# Binder design against a small helix-and-strand domain: reading an antibody interface

Phe45 is the aromatic landmark of this site. It lies on a strand of the target, a DUF2922 domain-containing protein from Bacillaceae, between the small residues Ser44 and Gly46. Nearby, Ser32, Ile33 and Ala36 on a helix complete a mostly greasy surface. Charge surrounds it: Lys28, Arg21 and Lys41 are basic, while Glu39 and Glu52 are acidic.

Target: MPYHIKVYVIGREQPIYESIRDDGDVNKAAKSIDGALTENKIVSFGVMKEDEVLVRSENVTHVEITETSKS

The binder was an antibody Fv, with heavy-chain residues marked H: and light-chain residues L:. Numbering runs sequentially along each chain.

Starting binder: VH: QVQLVQSGAEVKKPGASVKLSCKASGYTFTYFYIHWVRQAPGQSLEWLGWINPYKGTTQYSQKFQDRVTITRDTSARTSYMELSSLRSGDTAVYFCARLLSYNKSGALGYWGKGTLVTVSS VL: DIQMTQSPDSLAVSLGERATINCKSSQSIFNEVKGVDALAWYQQKPGQPPKVLIYWVSYRASGVPDRFSASGSGTDFTLTISSLQAADVAVYYCHQSEDDPYTFGQGTKVEIK

Predicted starting complex, target first:
Amino acid sequence: MPYHIKVYVIGREQPIYESIRDDGDVNKAAKSIDGALTENKIVSFGVMKEDEVLVRSENVTHVEITETSKS
Amino acid sequence: QVQLVQSGAEVKKPGASVKLSCKASGYTFTYFYIHWVRQAPGQSLEWLGWINPYKGTTQYSQKFQDRVTITRDTSARTSYMELSSLRSGDTAVYFCARLLSYNKSGALGYWGKGTLVTVSS
Amino acid sequence: DIQMTQSPDSLAVSLGERATINCKSSQSIFNEVKGVDALAWYQQKPGQPPKVLIYWVSYRASGVPDRFSASGSGTDFTLTISSLQAADVAVYYCHQSEDDPYTFGQGTKVEIK
């Protein structure tokens, strides 16, 4: 299932990170992100536009995970 | 400059235990997982486990889970790996390595020089 | 366990020629947090620890020369040395870091022909 991830932080209206995934398990993605934010002070969301996106876990307000078709 | 300084070579008899150390410097110790990896003579690399130095939590390879213990001392910025019930097949160079990036997933970007452990009767 | 299989086991290449190493994972190594396949390539010379060359499939680590490049998707990955130099004689390993136990390929020895 294609899906879209957006990560939001305190003090910023636009997501600090977003990614479109061509296929995957939305529940697995949610569990993985929750686990990373729970276990680590700083989380790397990988590279977006050639820059690594690092986020302090305490600054994340919410994460949106949206299936991008068939809903 | 990130450095991982490992303890010196060990010679052990079968049935003994060994505890190796890995002292980290040049970065914030609690931000990056430490992995332990070994390499027997002429063989590929074999992962033993990791420690999250922030939480103190660990994960071990199932093959070694009964014999390996990984710990850390945050004030000393040091991780330890203890392997018990040694046998000749445990003869290897034991490396500690730090992730290149944050979180448990990722490439091992910084490596200690390794500690040779020789198990012989 | 995810098995990582490299090919070939050894490779002899003339100076200045291209060396190509393949790596296949037995299952997906996609990491949902980072949005990439969790694959890295290492170079190891005798008596030394491994040195990371490539992470997240295709990103060169700092200080790694441009002649090293890598690509791949799904379960099939490739490391390329575009113009082999004497300093590139080593054993090369692929490595997955998505699922425990984190596993390495068996290695590919690269030699000058």

At the start, L:Val33 packed against Ser32, Ile33, Ala36 and Phe45, while L:Glu32 formed a salt bridge with Lys28. The heavy chain covered the other side, around Glu39, Lys41, Ile42 and Leu54. Structures and binding outcomes alike were computed by a model, not measured, so whether any of these designs truly binds is unknown. Each step below was compared with the baseline, the best design so far.

## Step 1: H:Y33E, H:Y102G and L:V33A

H:Tyr33 (CDR-H1) made slight contact with Glu39 and Asn40. H:Tyr102 (CDR-H3) packed on Ile42 and Leu54, and L:Val33 (CDR-L1) filled the greasy patch around Phe45. All three were replaced together.

With H:Y33E, H:Y102G and L:V33A, the overall complex was predicted to be more loosely bound, so the baseline stayed. The new contacts could not be modelled confidently. A likely reason is lost hydrophobic surface, since glycine and alanine offer much less than tyrosine and valine.

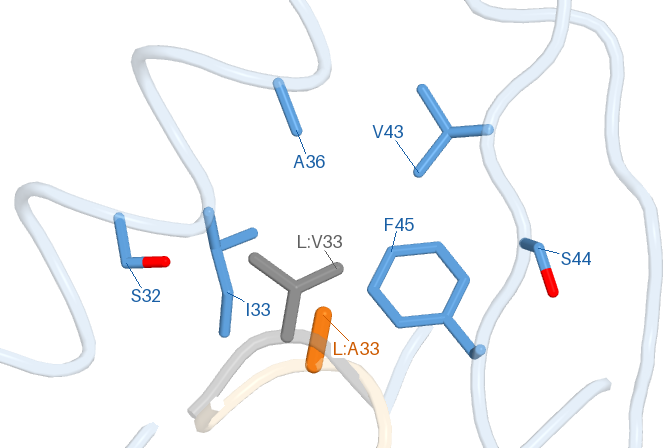
Close-up of L:V33A, old side chain gray, new one orange, and target Ser32, Ile33, Ala36, Val43, Ser44 and Phe45 blue. Only one of the repeated predictions is pictured each time, with dashes for its possible hydrogen bonds; the text follows the consensus of the predictions, so the two can differ.

## Step 2: H:Y31D and H:N103D

H:Tyr31 (CDR-H1) packed on Lys41 and Ile42. H:Asn103 (CDR-H3) packed on Asn40 and Val43, and its side chain hydrogen-bonded to the backbone of Ile42 and Ser44.

Computationally, the binder carrying H:Y31D and H:N103D bound favorably compared with the baseline, and both substitutions were carried forward. H:Asp31 now formed a salt bridge with Lys41, a natural match of opposite charges that may have helped. H:Asp103 kept only a faint touch on Ser44, so its own share is unclear.

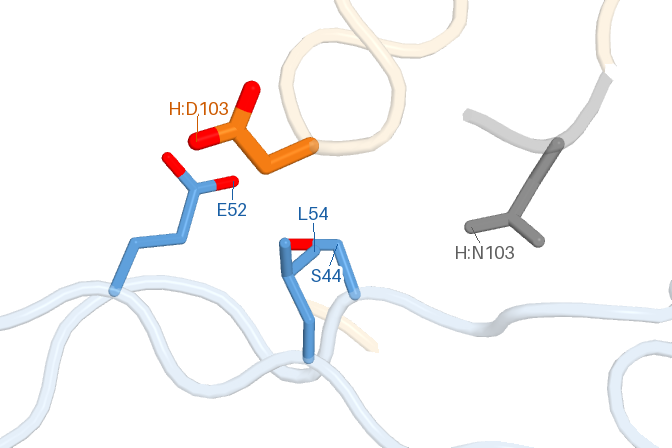
Close-up of H:N103D, the old binder laid onto the new pose, with target Ser44, Glu52 and Leu54.

## Step 3: H:T57S and L:D100F

H:Thr57 (CDR-H2) grazed Glu39. L:Asp100 (CDR-L3) had no steady contact with the target.

Binding to the target after H:T57S and L:D100F was predicted to be reduced, tentatively, and neither was kept. The model gave no reliable view of the new side chains, and the old contacts were too slight to explain the result.

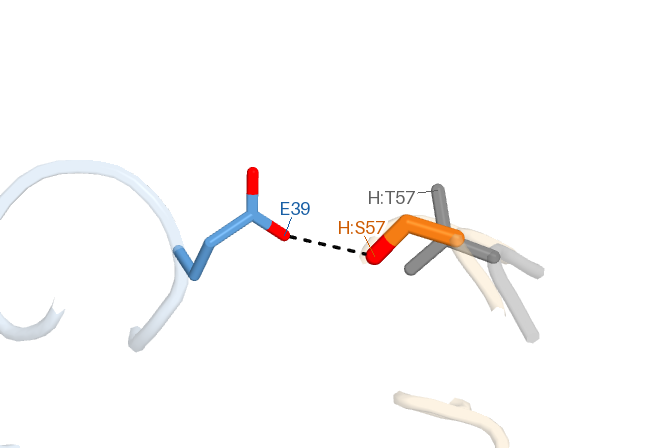
Close-up of H:T57S beside target Glu39.

## Step 4: H:K55R, H:Y102V and L:K34F

H:Lys55 (CDR-H2) hydrogen-bonded to the backbone of Thr38 and packed on Glu39. H:Tyr102 still covered Ile42 and Leu54. L:Lys34 (CDR-L1) hydrogen-bonded to the backbone of Ser44 and packed on Ser44 and Gly46.

If H:K55R, H:Y102V and L:K34F were made, the model expected binding to be severely compromised, and the baseline stood. No dependable contacts emerged for the variant. One plausible cost was at L:34, where phenylalanine has no polar end to replace lysine's hydrogen bond.

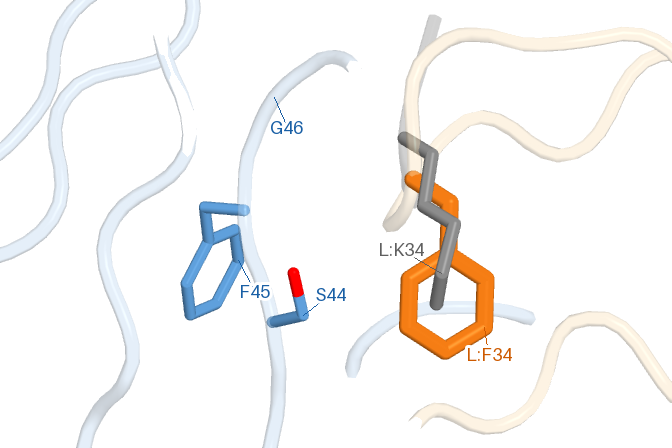
Close-up of L:K34F with target Ser44, Phe45 and Gly46.

## Step 5: H:K55L and L:K34S

The same two lysines were replaced again: H:Lys55, at Thr38 and Glu39, and L:Lys34, at Ser44 and Gly46.

With H:K55L and L:K34S, the overall complex was predicted to be far more loosely bound, and the baseline did not move. The resulting interface was too uncertain to read. Both substitutions removed a positive charge, and leucine could not replace the hydrogen bond made by H:Lys55. Either change may have contributed.

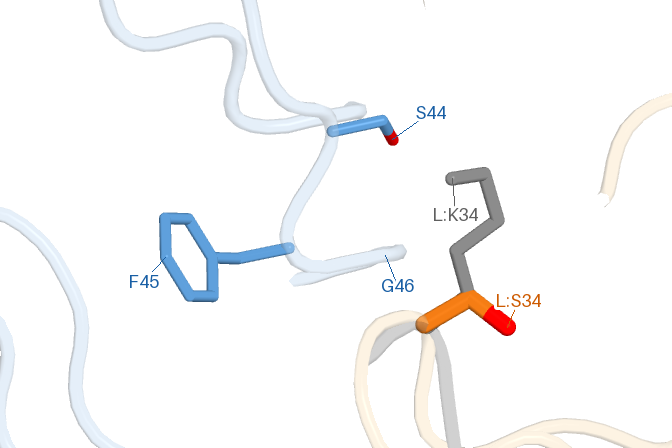
Close-up of L:K34S with target Ser44, Phe45 and Gly46.

## Step 6: H:Y102W, L:K34Y and L:G35D

H:Tyr102 packed on Ile42 and Leu54, L:Lys34 held Ser44 and Gly46, and L:Gly35, next to it in CDR-L1, lightly touched Arg21.

Computationally, the binder carrying H:Y102W, L:K34Y and L:G35D bound very unfavorably compared with the baseline, so none was adopted. Its contacts could not be placed with confidence. Tryptophan and tyrosine are both bulky, and the site may not have had room for them, but the three effects cannot be separated.

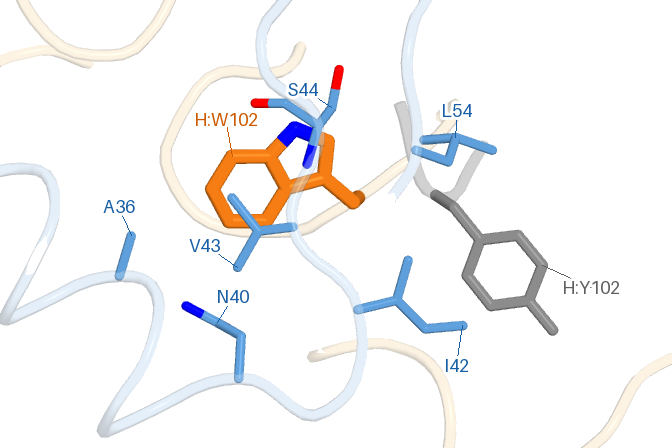
Close-up of H:Y102W, the variant laid onto the earlier design's pose, with target Ala36, Asn40, Ile42, Val43, Ser44 and Leu54.

## Step 7: H:T30D, H:K55R and H:T57S

H:Thr30 (CDR-H1) only brushed Lys41, and H:Thr57 only brushed Glu39. H:Lys55 did more, hydrogen-bonding to the backbone of Thr38 and packing on Glu39.

Binding to the target after H:T30D, H:K55R and H:T57S was predicted to be improved, tentatively, and all three joined the baseline. H:Arg55 kept its predecessor's contacts and added a salt bridge with Glu39, a plausible source of the gain. H:Asp30 had no steady contact, and H:Ser57 still only grazed Glu39.

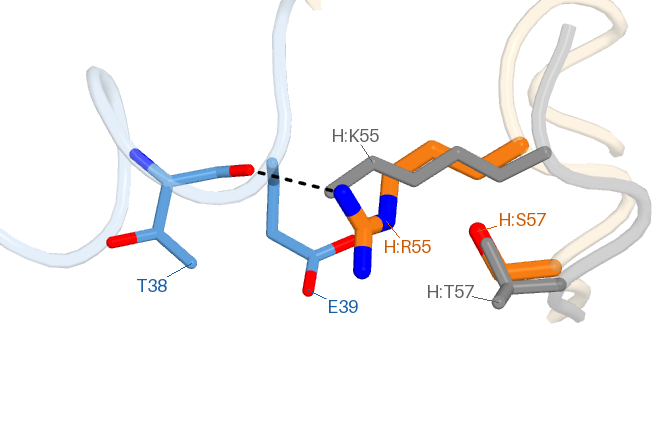
Close-up of H:K55R and H:T57S with target Thr38 and Glu39.

## Step 8: H:S101G and L:G35N

H:Ser101 (CDR-H3) hydrogen-bonded to Glu52. L:Gly35 made slight contact with Arg21.

If H:S101G and L:G35N were made, binding would probably be improved, according to the model, and the pair entered the baseline. L:Asn35 packed on Arg21, where glycine had no side chain to offer, and this may have outweighed the hydrogen bond lost at H:101. L:Trp56 also gave up its packing on Val47.

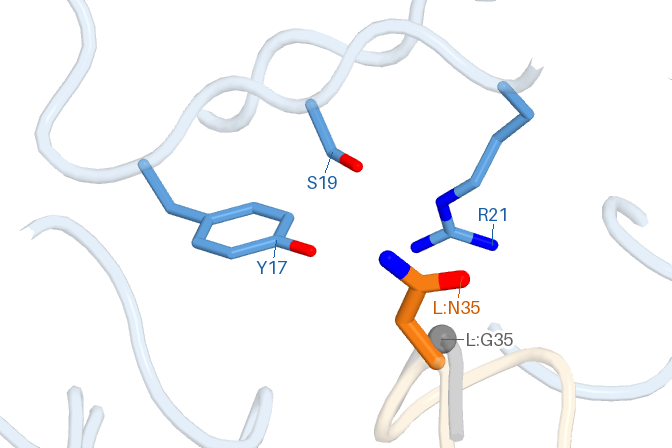
Close-up of L:G35N with target Tyr17, Ser19 and Arg21.

## Step 9: H:K104Y and L:K34A

H:Lys104 (CDR-H3) lightly touched Asn40. L:Lys34 packed on Ser44 and Gly46.

With H:K104Y and L:K34A, the overall complex was predicted to be much more loosely bound, and the baseline was unchanged. H:Tyr104 found no steady partner, and L:Ala34 only skimmed Gly46 and Val47. Packing by H:Tyr102 on Leu54, L:Val33 on Ala36 and L:Trp56 on Gly46 also went. A new salt bridge from L:Glu98 to Lys28 did not compensate. Alanine's short side chain probably left Ser44 poorly covered.

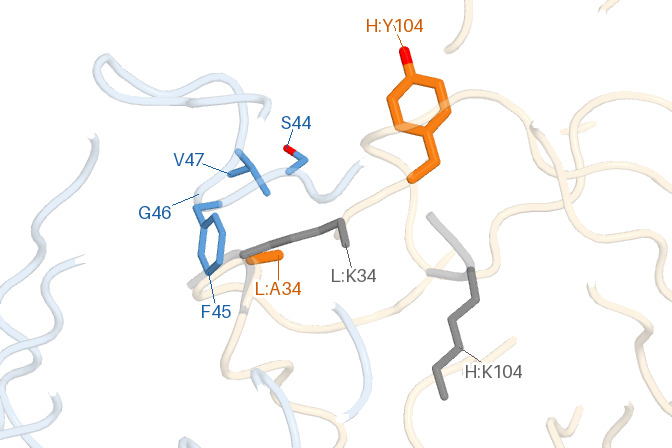
Close-up of L:K34A and H:K104Y with target Ser44, Phe45, Gly46 and Val47.

## Step 10: H:Y102H, H:A107S and L:D100F

H:Tyr102 packed on Ile42 and Leu54. H:Ala107 (CDR-H3) and L:Asp100 had no steady target contacts.

Computationally, the binder carrying H:Y102H, H:A107S and L:D100F bound far less favorably than the baseline, which remained in place. H:His102 kept Ile42 but lost Leu54, perhaps because histidine is smaller and more polar than tyrosine. H:Asp103 also lost its hydrogen bond to the backbone of Ser44. The other two substituted residues still had no steady contacts.

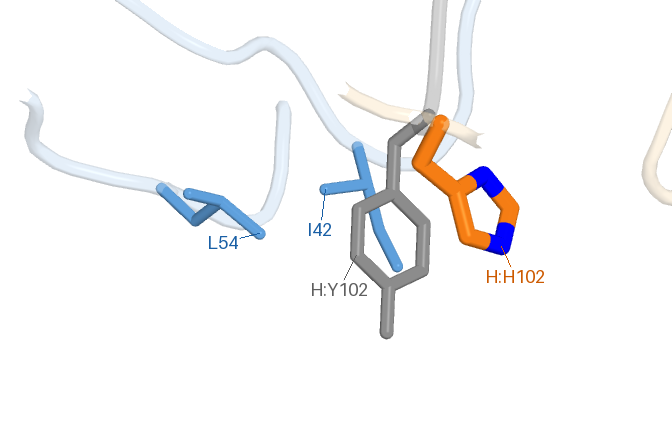
Close-up of H:Y102H with target Ile42 and Leu54.

## Step 11: L:K34A and L:D100F

L:Lys34 packed on Ser44 and Gly46, while L:Asp100 stood clear of any lasting contact.

Binding to the target after L:K34A and L:D100F was predicted to be greatly reduced, tentatively, and neither was retained. No trustworthy contacts were available for the variant. The loss of lysine's long, charged side chain is a reasonable suspect, although L:D100F came with it.

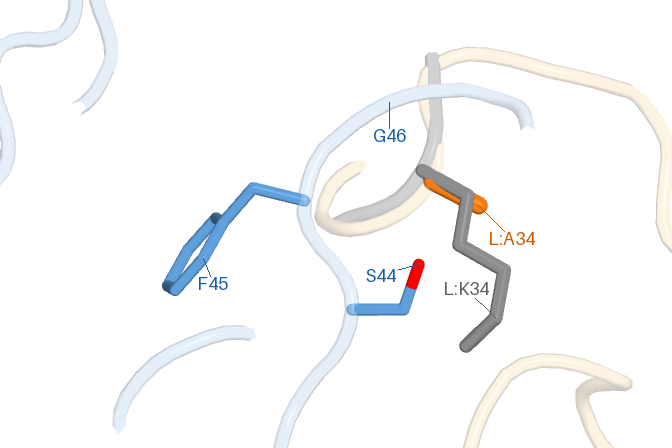
Close-up of L:K34A with target Ser44, Phe45 and Gly46.

## Step 12: H:K104Y, L:Y59S and L:D100F

H:Lys104 touched Asn40 slightly, L:Tyr59 (CDR-L2) packed on Val47, and L:Asp100 had no steady contact.

If H:K104Y, L:Y59S and L:D100F were made, binding would probably be badly compromised, by the model's estimate, so the baseline held. H:Tyr104 gained packing on Ala36, but L:Ser59 lost Val47, and L:Trp56 lost Gly46 and Glu52. Serine is too small and polar to replace tyrosine's ring, which may explain part of the loss.

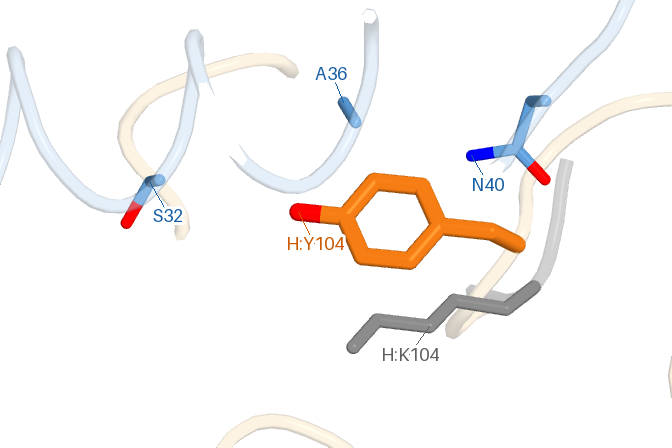
Close-up of H:K104Y with target Ser32, Ala36 and Asn40.

## Step 13: H:Y33R and H:W50I

H:Tyr33 hydrogen-bonded to Asn40 in the current baseline. H:Trp50 (CDR-H2) lightly touched Glu39.

With H:Y33R and H:W50I, the overall complex was predicted to be far more loosely bound, and the baseline carried on. The new contacts were not resolved confidently. Two aromatic rings were lost at once, which may have mattered, but the contacts cannot confirm it.

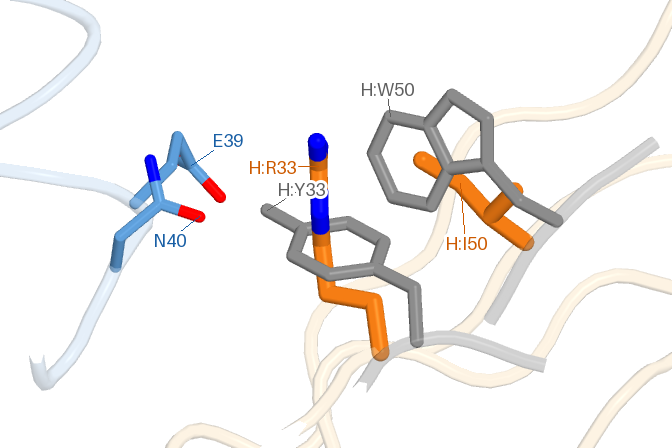
Close-up of H:Y33R and H:W50I with target Glu39 and Asn40.

## Step 14: H:Y33E and L:V33A

This pair returned without the third substitution of Step 1. H:Tyr33 hydrogen-bonded to Asn40, and L:Val33 packed on Ser32, Ile33, Ala36 and Phe45.

Computationally, the binder carrying H:Y33E and L:V33A bound very unfavorably compared with the baseline, and both were set aside. L:Ala33 kept Ser32 and Ile33 but lost Ala36 and Phe45, as might be expected of a smaller side chain. H:Glu33 barely reached Asn40, and the salt bridge from L:Glu32 to Lys28 disappeared.

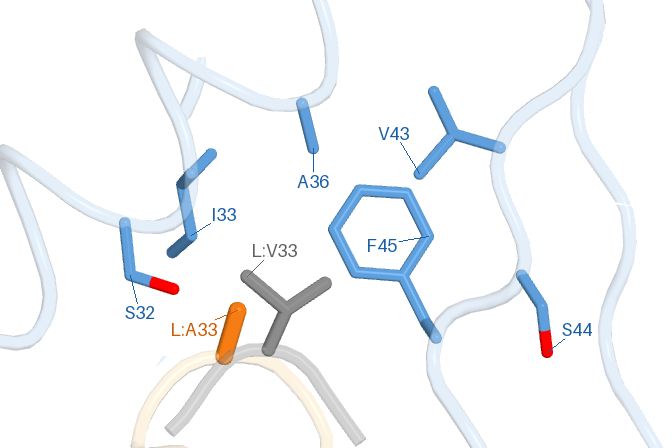
Close-up of L:V33A with target Ser32, Ile33, Ala36, Val43, Ser44 and Phe45.

## Step 15: H:D31S and H:D103E

H:Asp31 held its salt bridge with Lys41. H:Asp103 packed on Asn40 and hydrogen-bonded to the backbone of Ser44.

Binding to the target after H:D31S and H:D103E was predicted to be reduced, tentatively, and the baseline kept both aspartates. H:Glu103 actually packed more widely, on Asn40, Val43 and Ser44, and preserved the hydrogen bond. H:Ser31, being uncharged, could not keep the salt bridge, which is the likelier cost.

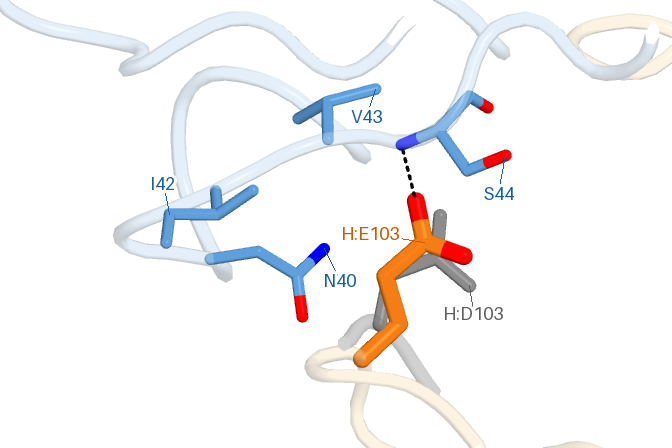
Close-up of H:D103E with target Asn40, Ile42, Val43 and Ser44.

## Step 16: L:N35T and L:Y59F

L:Asn35 packed on Arg21, and L:Tyr59 packed on Val47.

If L:N35T and L:Y59F were made, binding would probably be severely compromised, in the model's view, and neither was accepted. L:Thr35 only brushed Tyr17 and Ser19, whereas L:Phe59 still packed on Val47. Other contacts with Arg21 and Val47 appeared, so the contacts do not explain so large a drop.

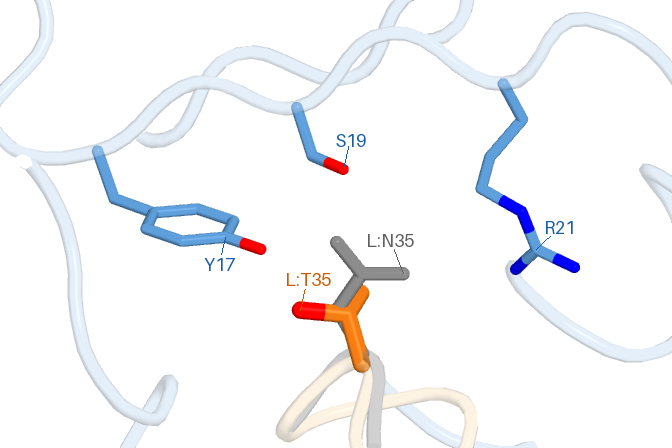
Close-up of L:N35T with target Tyr17, Ser19 and Arg21.

## The final design

The best design overall was the baseline from Step 8, carrying H:T30D, H:Y31D, H:K55R, H:T57S, H:S101G, H:N103D and L:G35N. It was predicted to bind far better than the starting binder, with moderate confidence in its interface.

Final binder: VH: QVQLVQSGAEVKKPGASVKLSCKASGYTFDDFYIHWVRQAPGQSLEWLGWINPYRGSTQYSQKFQDRVTITRDTSARTSYMELSSLRSGDTAVYFCARLLGYDKSGALGYWGKGTLVTVSS VL: DIQMTQSPDSLAVSLGERATINCKSSQSIFNEVKNVDALAWYQQKPGQPPKVLIYWVSYRASGVPDRFSASGSGTDFTLTISSLQAADVAVYYCHQSEDDPYTFGQGTKVEIK

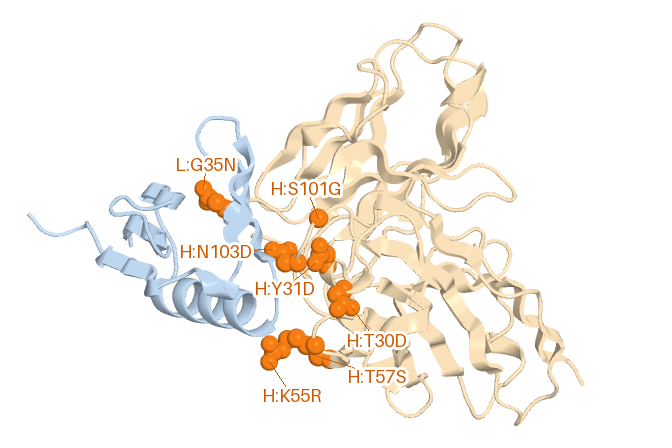
The whole final complex, target pale blue and binder pale orange, with side chains that differ from the start shown as orange spheres.

## What this target wants from a binder

The predictions favor a snug hydrophobic side chain at L:33, facing Ser32, Ile33, Ala36 and Phe45. Valine was kept, and alanine fared worse both times, though always alongside H:Y33E. They also favor lysine at L:34, beside Ser44 and Gly46. Phenylalanine, serine, tyrosine and alanine all came with large predicted losses, but never alone.

On the heavy chain, tyrosine at H:102 suits Ile42 and Leu54; glycine, valine, tryptophan and histidine all appeared in weaker combinations. Charge matching looks useful at the edges: an acid at H:31 for Lys41, and a long basic residue at H:55 for Thr38 and Glu39. Arginine at H:55 appeared in both a better and a much worse combination, so its partners matter. At L:35, asparagine toward Arg21 is favored over threonine, with the same caution.

It seems wise to avoid trimming the greasy contacts, removing the charge at L:34, or placing phenylalanine at L:100, which appeared only in losing combinations. Finally, extra contacts are no guarantee: H:Glu103 touched more of the target than H:Asp103, yet its combination was predicted to bind less well.